# Shaping a nanobody against a collagen XX domain

The starting design is a 125-residue nanobody, modelled with its CDR2 and CDR3 loops lying against the strands and nearby loops of a fibronectin type-III domain from human collagen alpha-1(XX). Every structure and outcome here is computed, not measured.

Target sequence: PRHLGFSDVSHDAARVFWEGAPRPVRLVRVTYVSSEGGHSGQTEAPGNATSATLGPLSSSTTYTVRVTCLYPGGGSSTLTGRVTTKKA

Starting nanobody: QVQLVETGGGLVQAGGSLRLSCAASGRTIRNFWLAWFRQAPGTEREFVALIGRRGSTEYADSVKGRFVISRDNDKNMAYLQMNSLKSEDTAIYYCGALEVTDGDYTINEDTFDYWGQGTQVTVSS

Predicted complex (target, then binder):
């Protein structure tokens, strides 16, 4: 992954988008953690995915989002971004 | 500076197809994310499709499976192939360009650095 884009941001969800890696990816792991801590989530996506849905999220809350591409034979790469949900 | 000009809009019957083009000039689009947004009367400009520098795409749920965004960096062009058109697709369609640097982006009309003037798409029943 290179840069994260966030779309369809609402009070309880967001879409995260990343540019695909220049090599095959076995699995993509997406994690999100609220800035105050204590709230977190994780989802996995197929290696060819370039987007995922984040949620359910708390309103008016900033999350640190990490997208990790896991490669065949080992190794990984990670991109970090932040997104803030809307007021409810 | 990047100038964007959309073409290819027009009147089309429901169920039909239309291909929009976005010609860029001034600078190469190679380091830009490119997007199509649309605006119907009385609404905000809404996201339609996004394509990253190496061809990764994201679509609004309302067009997923029907629209295809593409780019041709050598010709400095972006395209939106619209299939299975519905009356609710009637809108002015805008091409946008976002120069990608370090950081992350929220994808909305305020994020994009450059916009075209738009092209009208009208879908008749």
């Amino acid at each position: 992954p290179r840069h994260l884009g966030f779309s369809d941001v609402s009070h309880d969800a967001a879409r995260v988008f990343w540019e695909g890696a220049p090599r095959p990816v076995r699995l993509v792991r997406v994690t999100y953690v609220s800035s105050e801590g204590g709230h977190s989530g994780q989802t996995e996506a197929p290696g060819n995915a370039t987007s995922a849905t984040l949620g359910p999220l708390s309103s008016s809350t900033t999350y640190t989002v990490r997208v990790t591409c896991l490669y065949p034979g080992g190794g990984s790469s990670t991109l970090t971004g932040r997104v803030t949900t809307k007021k409810a | 500076q990047v100038q964007l000009v959309e073409t290819g809009g027009g009147l089309v019957q429901a169920g039909g197809s239309l291909r929009l083009s976005c010609a860029a000039s001034g600078r190469t689009i190679r380091n830009f994310w490119l997007a199509w947004f649309r605006q119907a009367p009385g609404t905000e400009r809404e996201f339609v499709a996004l394509i990253g520098r190496r061809g990764s795409t994201e679509y609004a749920d309302s067009v997923k499976g029907r629209f295809v965004i593409s780019r041709d960096n050598d010709k400095n062009m972006a395209y939106l192939q619209m299939n299975s058109l519905k009356s609710e697709d009637t809108a002015i369609y805008y091409c946008g360009a976002l120069e990608v640097t370090d950081g992350d982006y929220t994808i909305n009309e305020d994020t994009f650095d450059y916009w075209g003037q738009g092209t009208q798409v009208t879908v008749s029943s």

Numbering runs sequentially along each chain, without an antibody scheme. The binder's CDR3 pairs backbone to backbone with target Leu4 and Phe6, while CDR2 covers target Phe17 and reaches Arg15 and Glu19. Trp33, in CDR1, sits between the two patches. Each mutant is made from, and compared with, the current lead, initially this design.

## 1. What happens to binding with Trp33→Arg?

Predicted binding deteriorates sharply. The binder's tryptophan rests on target His3, Gly5, Phe17 and Glu19, and hydrogen-bonds to Glu19. With arginine, no reliable pose emerges, suggesting that this design depends on the broad ring.

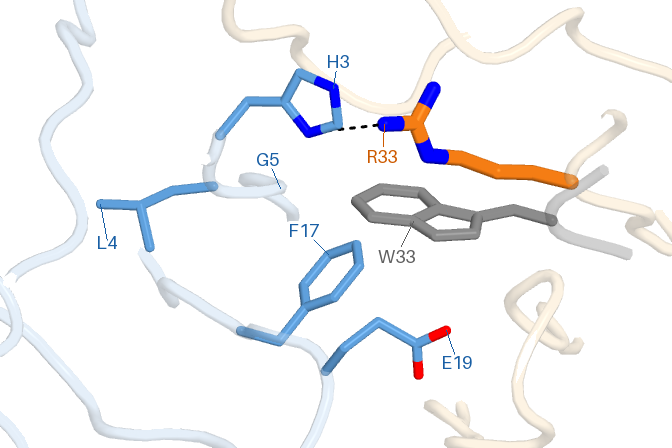
Trp33→Arg near target His3, Phe17 and Glu19, with the old side chain gray, the new one orange and target residues blue. Here and below, any dashes link polar atoms that lie close in one sampled model; a bond that most other predictions lack is treated as absent in the text.

## 2. Is binding lower or higher after Leu50→Val + Arg54→His + Tyr105→Trp?

Much lower, by prediction, and the binder's placement becomes uncertain. In the current lead, Leu50 touches target Phe17, Arg54 hydrogen-bonds to the backbone of target Gly20 and Ala21, and Tyr105 provides backbone pairing. Any of the three mutations could be responsible.

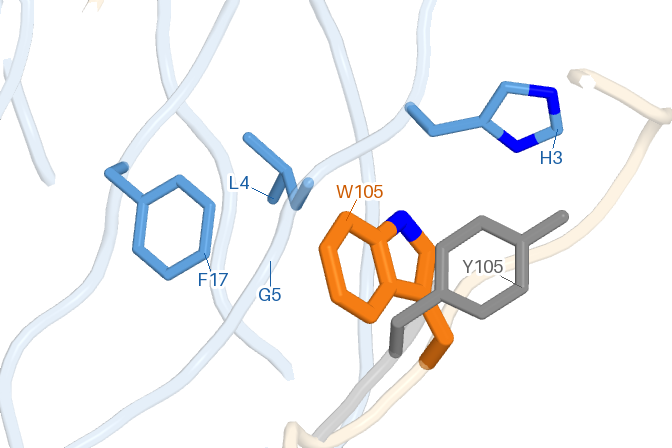
Tyr105→Trp beside target His3, Leu4, Gly5 and Phe17.

## 3. What is the verdict on Ser56→Thr + Gly103→Arg + Asp104→Glu?

Detrimental in the model, with no dependable pose. Binder Ser56 lies against target Phe17 and Thr50, Gly103 grazes His3 and Leu4, and Asp104 hydrogen-bonds to the Arg82 backbone. All three replacements are larger, so crowding is plausible but cannot be assigned to one.

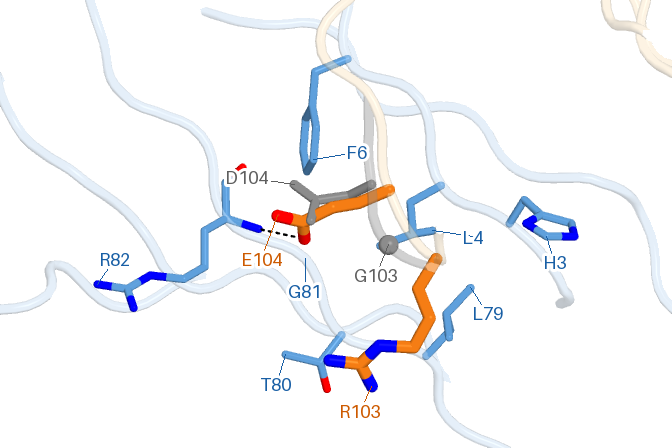
Gly103→Arg and Asp104→Glu near target His3, Phe6 and Arg82.

## 4. Does Arg54→Phe + Tyr105→Val + Ile107→Gln favour binding or disfavour it?

It is predicted to disfavour it strongly, leaving the pose unresolved. Phenylalanine cannot make Arg54's side-chain hydrogen bonds, and both CDR3 residues that pair with target Phe6 change at once. Their backbones remain, but the new side chains may support the pairing less well.

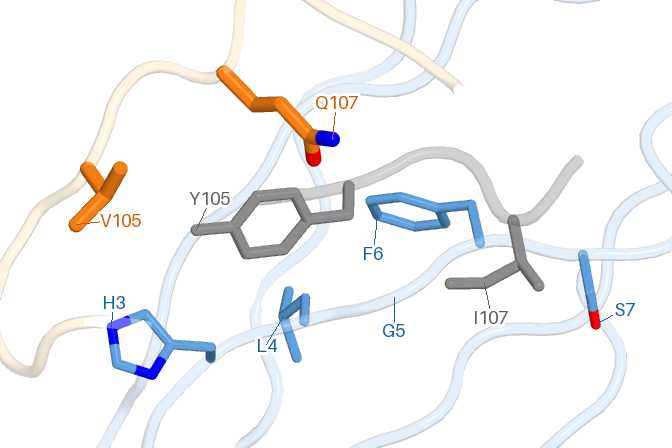
Tyr105→Val and Ile107→Gln, overlaid on the earlier pose, along target His3 to Ser7.

## 5. Is Leu50→Trp likely to hurt the interaction?

Yes, it likely does. Binder Leu50 makes a nonpolar contact with target Phe17, and the tryptophan mutant finds no convincing placement. The larger ring may simply not fit.

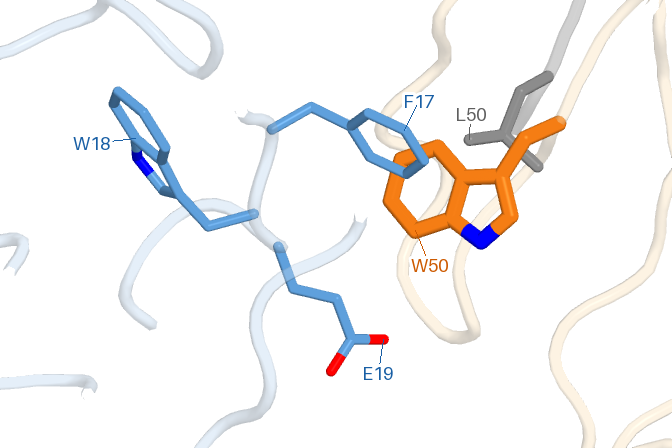
Leu50→Trp beside target Phe17, Trp18 and Glu19.

## 6. How does binding respond to Leu50→Pro + Arg54→Ser + Thr57→Ser?

It probably deteriorates a great deal, and the model cannot settle on a pose. Proline may distort the binder strand facing target Phe17, while serine lacks Arg54's reach toward Gly20 and Ala21. Thr57 only brushes the target beforehand, though its share is unknown.

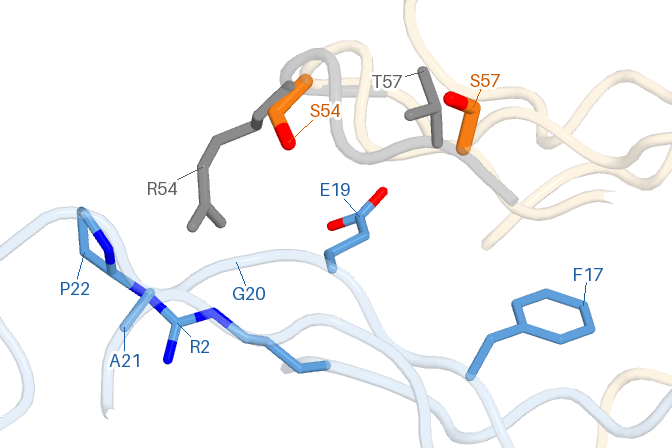
Arg54→Ser and Thr57→Ser near target Phe17 and Glu19 to Pro22.

## 7. Is binding lower or higher with Trp33→Ala + Ser56→Trp + Tyr105→Ile?

Far lower, the model predicts, with no trustworthy pose. The mutant removes the ring spanning target His3 and Phe17, adds a large one where serine sits against Thr50, and alters the paired stretch of CDR3. Both a cavity and a clash are possible.

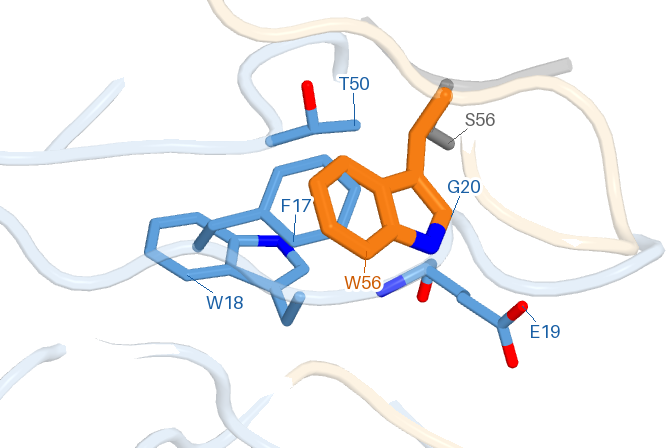
Ser56→Trp, overlaid on the earlier pose, near target Phe17, Gly20 and Thr50.

## 8. What is the verdict on Leu50→Asp + Arg53→Phe + Arg54→Asp?

Strongly detrimental by prediction, and the docking is uncertain. Replacing both arginines removes positive charge near target Arg2, but also Arg53's salt bridge to target Glu19. Aspartate at 50 would also face the nonpolar Phe17, probably a poor match.

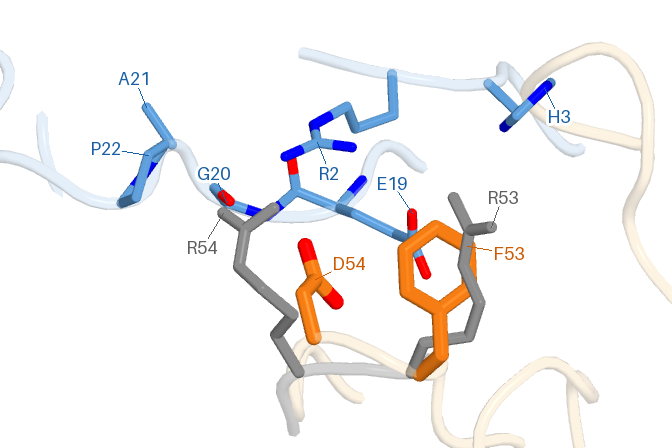
Arg53→Phe and Arg54→Asp, overlaid on the earlier pose, near target Arg2 and Glu19.

## 9. Does Arg54→His favour binding or disfavour it?

Neither, the prediction suggests. Histidine gives up the hydrogen bonds to target Gly20 and Ala21 and only skims Arg2 and Glu19. Relief of repulsion from Arg2 may offset the loss. This mutation alone therefore does not account for mutant 2.

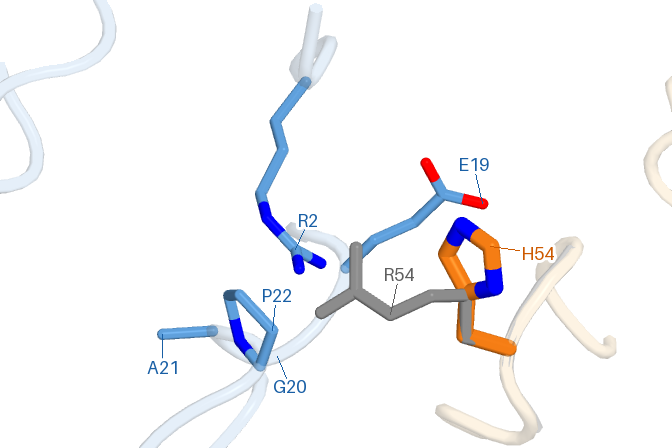
Arg54→His near target Arg2 and Glu19 to Pro22.

## 10. Is Ser56→Leu likely to hurt the interaction?

Yes, the predicted loss is large. Binder Ser56 nestles against target Phe17 and Thr50 and hydrogen-bonds to the Gly20 backbone, whereas the leucine mutant has no clear pose. The site probably lacks room for it.

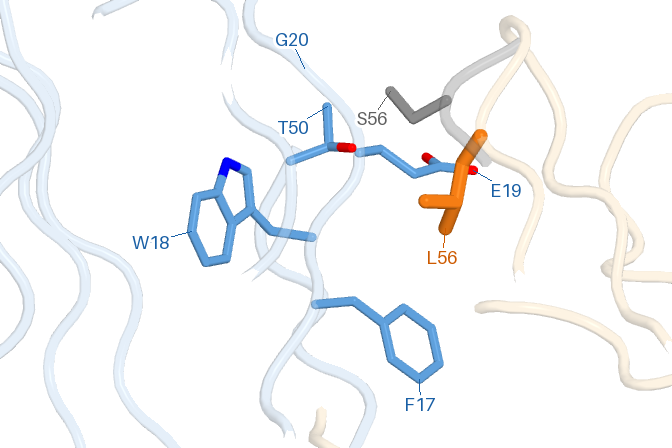
Ser56→Leu among target Phe17, Glu19, Gly20 and Thr50.

## 11. What happens to binding with Glu58→Leu?

Predicted binding improves greatly, and this mutant becomes the current lead. Glutamate forms a salt bridge with target Arg15 and a hydrogen bond with Ser51. Leucine surrenders both and lies against Arg15 and Phe17, where a nonpolar side chain may be cheaper to bury.

The binder's Asp61 takes over the salt bridge, while the backbones of Thr57 and Tyr59 gain hydrogen bonds to target Thr50 and Arg15, respectively. A salt bridge can be worth trading when a neighbour can replace it.

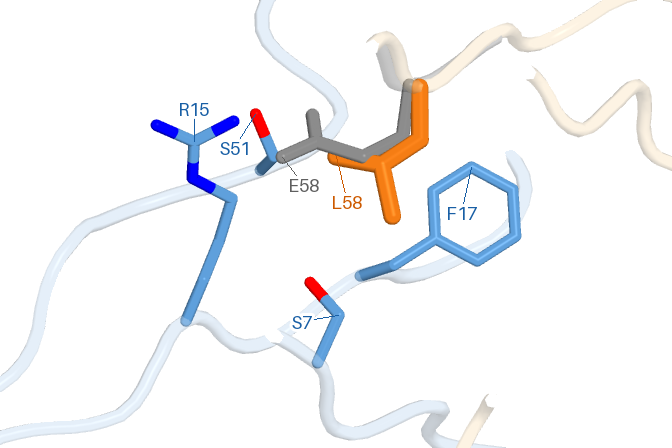
Glu58→Leu near target Arg15, Phe17 and Ser51.

## 12. Is binding lower or higher after Arg53→Asn + Leu58→Ile + Gly103→Val?

Much lower in the model. Isoleucine still touches target Arg15 and Phe17, but asparagine loses the salt bridge to Glu19, and valine loses the backbone hydrogen bond Gly103 now makes to His3. Binder Asp104 also slips off target Phe6 and Gly81. New contacts from binder Arg54 and Ser56 to Glu19 apparently do not compensate.

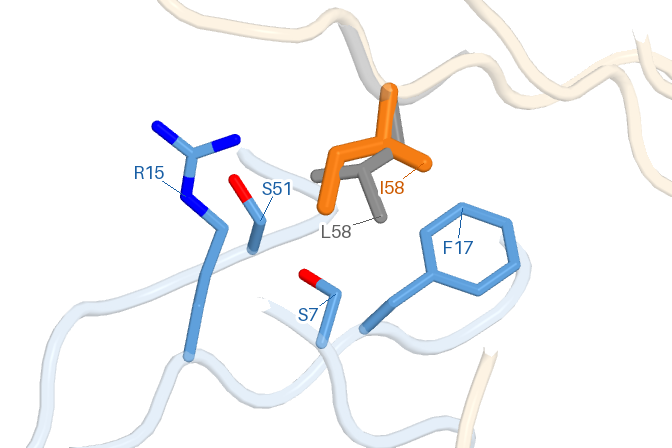
Leu58→Ile near target Arg15, Phe17 and Ser51.

## 13. What is the verdict on Trp33→Arg + Ser56→Ala + Thr106→Tyr?

Beneficial by prediction, so all three carry forward. Where threonine hardly reaches target Phe6, Tyr106 lies on Val9 and Val83 and hydrogen-bonds to the Thr84 backbone. Ala56 fits against Phe17, Glu19 and Thr50, and binder Tyr105 gains packing on Leu4 and Gly5.

Arg33 merely grazes target His3, and binder Arg53 loses its salt bridge. Trp33→Arg is costly alone in the starting design, so the other changes may make the ring dispensable, but no single mutation can take the credit.

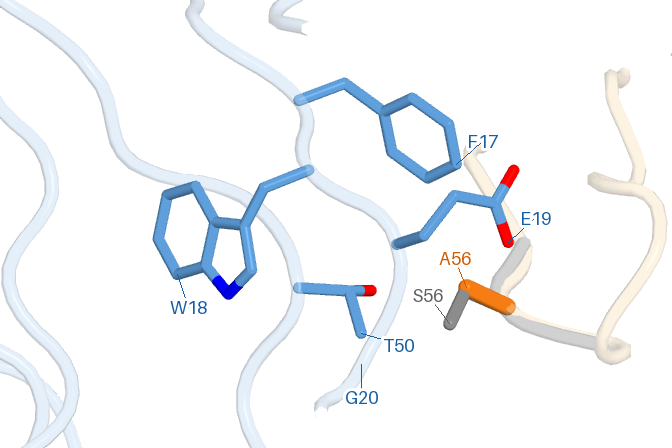
Ser56→Ala among target Phe17, Glu19 and Thr50.

## 14. Does Phe32→Tyr + Arg53→Leu + Phe112→Met favour binding or disfavour it?

It favours predicted binding, and this becomes the current lead. Arg53 by now has little contact with target Glu19, while Leu53 hydrogen-bonds to it through the backbone. Binder positions 32 and 112 make no steady target contact before or after, and Tyr59 loses its bond to Arg15. The contacts do not clearly explain the gain.

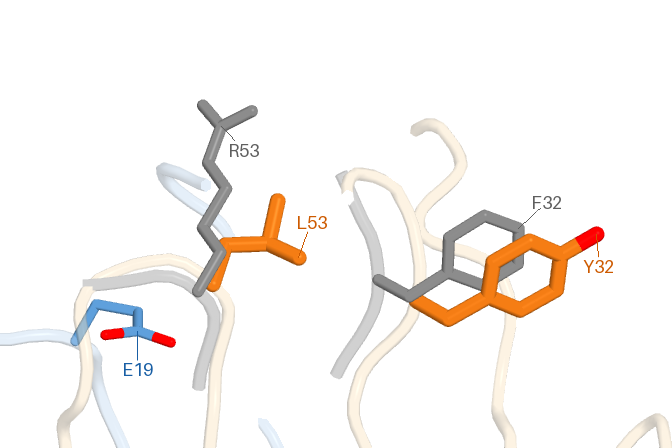
Arg53→Leu and Phe32→Tyr, with target Glu19.

## 15. Is Asp104→Ser likely to hurt the interaction?

No, it probably stays the same. Serine keeps contact with target Phe6 but loses Gly81 and the hydrogen bond to the Arg82 backbone, while binder Tyr59 regains its bond to Arg15. The acid seems inessential, though the current lead retains it.

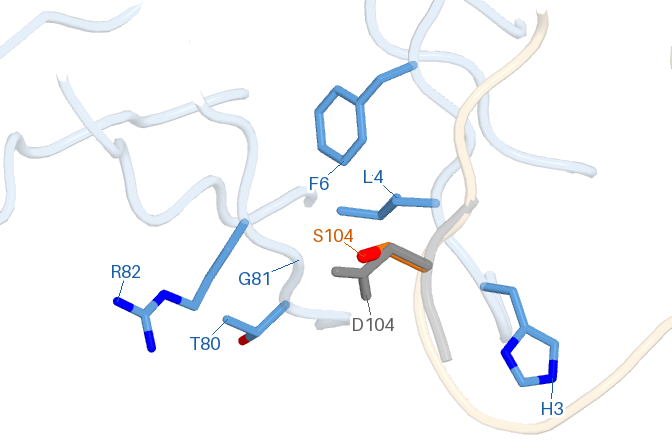
Asp104→Ser near target Phe6, Gly81 and Arg82.

## 16. What happens to binding with Asp104→Glu?

It probably stays level, so the current lead stands. Glutamate preserves aspartate's contacts and adds packing on target Arg82, and binder Tyr59 again bonds to Arg15. Extra contacts need not mean stronger predicted binding.

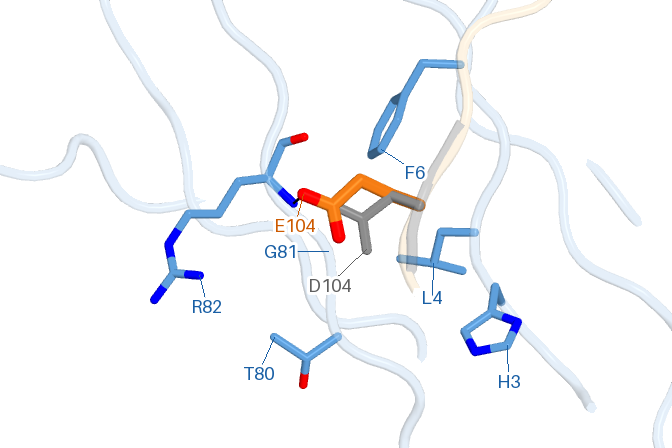
Asp104→Glu near target Phe6, Gly81 and Arg82.

## 17. Is binding lower or higher after Ile107→Pro?

Far lower by prediction, with no credible pose. Binder Ile107 touches target Ser7 and pairs with the Phe6 backbone. Proline has no amide hydrogen to donate and restricts backbone shape, so it probably breaks that pairing.

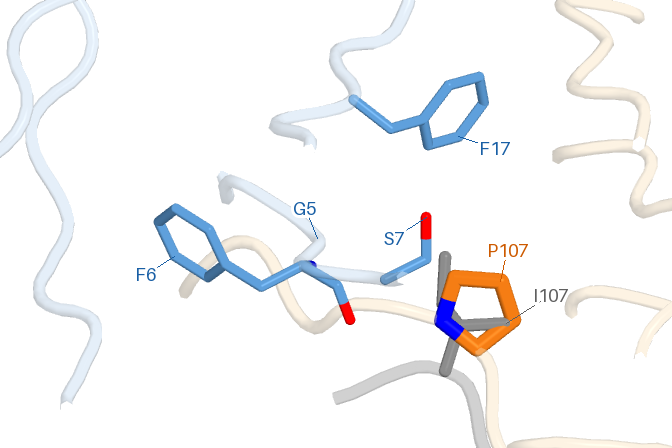
Ile107→Pro, overlaid on the earlier pose, near target Gly5, Phe6 and Ser7.

## 18. What is the verdict on Arg33→Leu?

Strongly detrimental in the model. Arginine just brushes target His3, and leucine just brushes Phe17. Binder Ile107 loses its packing on Ser7, and Arg54 ends up near the like-charged target Arg2. The effect may be indirect, since position 33's own contacts explain little.

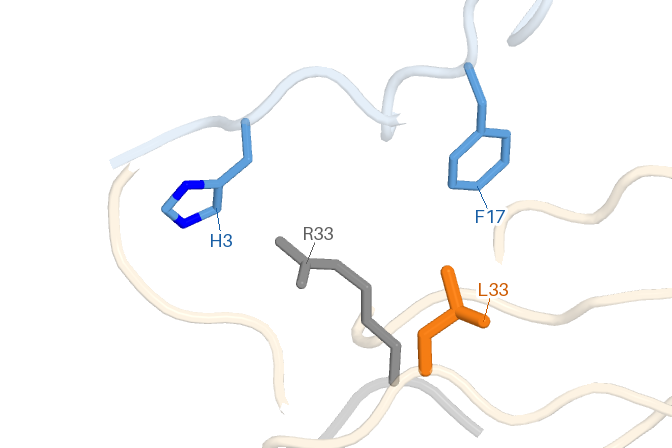
Arg33→Leu near target His3 and Phe17.

## What this target wants from a binder

The best design is mutant 14, which has a confidently modelled interface and far better predicted binding than the start. It carries Phe32→Tyr + Trp33→Arg + Arg53→Leu + Ser56→Ala + Glu58→Leu + Thr106→Tyr + Phe112→Met.

Final sequence: QVQLVETGGGLVQAGGSLRLSCAASGRTIRNYRLAWFRQAPGTEREFVALIGLRGATLYADSVKGRFVISRDNDKNMAYLQMNSLKSEDTAIYYCGALEVTDGDYYINEDTMDYWGQGTQVTVSS

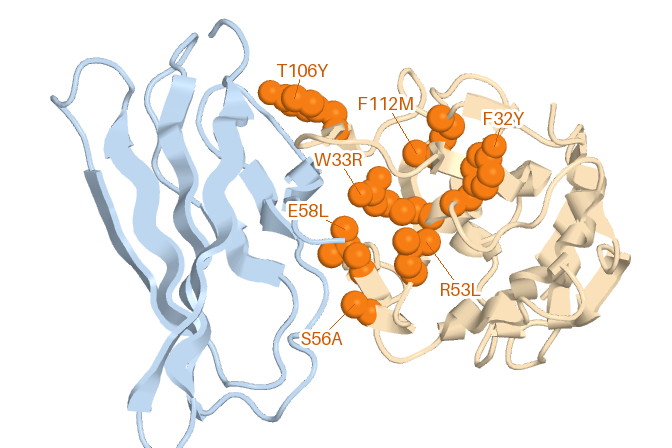
The final complex, with the target pale blue, the binder pale orange and side chains that differ from the start as orange spheres.

Around target Phe17, the predictions favour modestly sized nonpolar side chains: leucine at binder positions 50 and 58, and a small residue such as alanine at 56. Leu58 is the clearest single gain, with Asp61 supplying the charge for target Arg15. The backbones of binder residues 53 and 54 hold target Glu19.

In CDR3, they favour preserving the backbone bonds from Thr101 and Gly103 to target His3, and from Tyr105 and Ile107 to the Leu4–Phe6 strand. Tyr106 extends the interface onto target Val9 and Val83, although it is never tested alone. Position 104 accepts aspartate, serine or glutamate, and 54 tolerates histidine in the starting design.

The predictions argue against tryptophan at 50, bulk at 56, proline at 107 and leucine at 33. Position 33 depends on its surroundings, with tryptophan preferred over arginine at the start and arginine over leucine in the final design.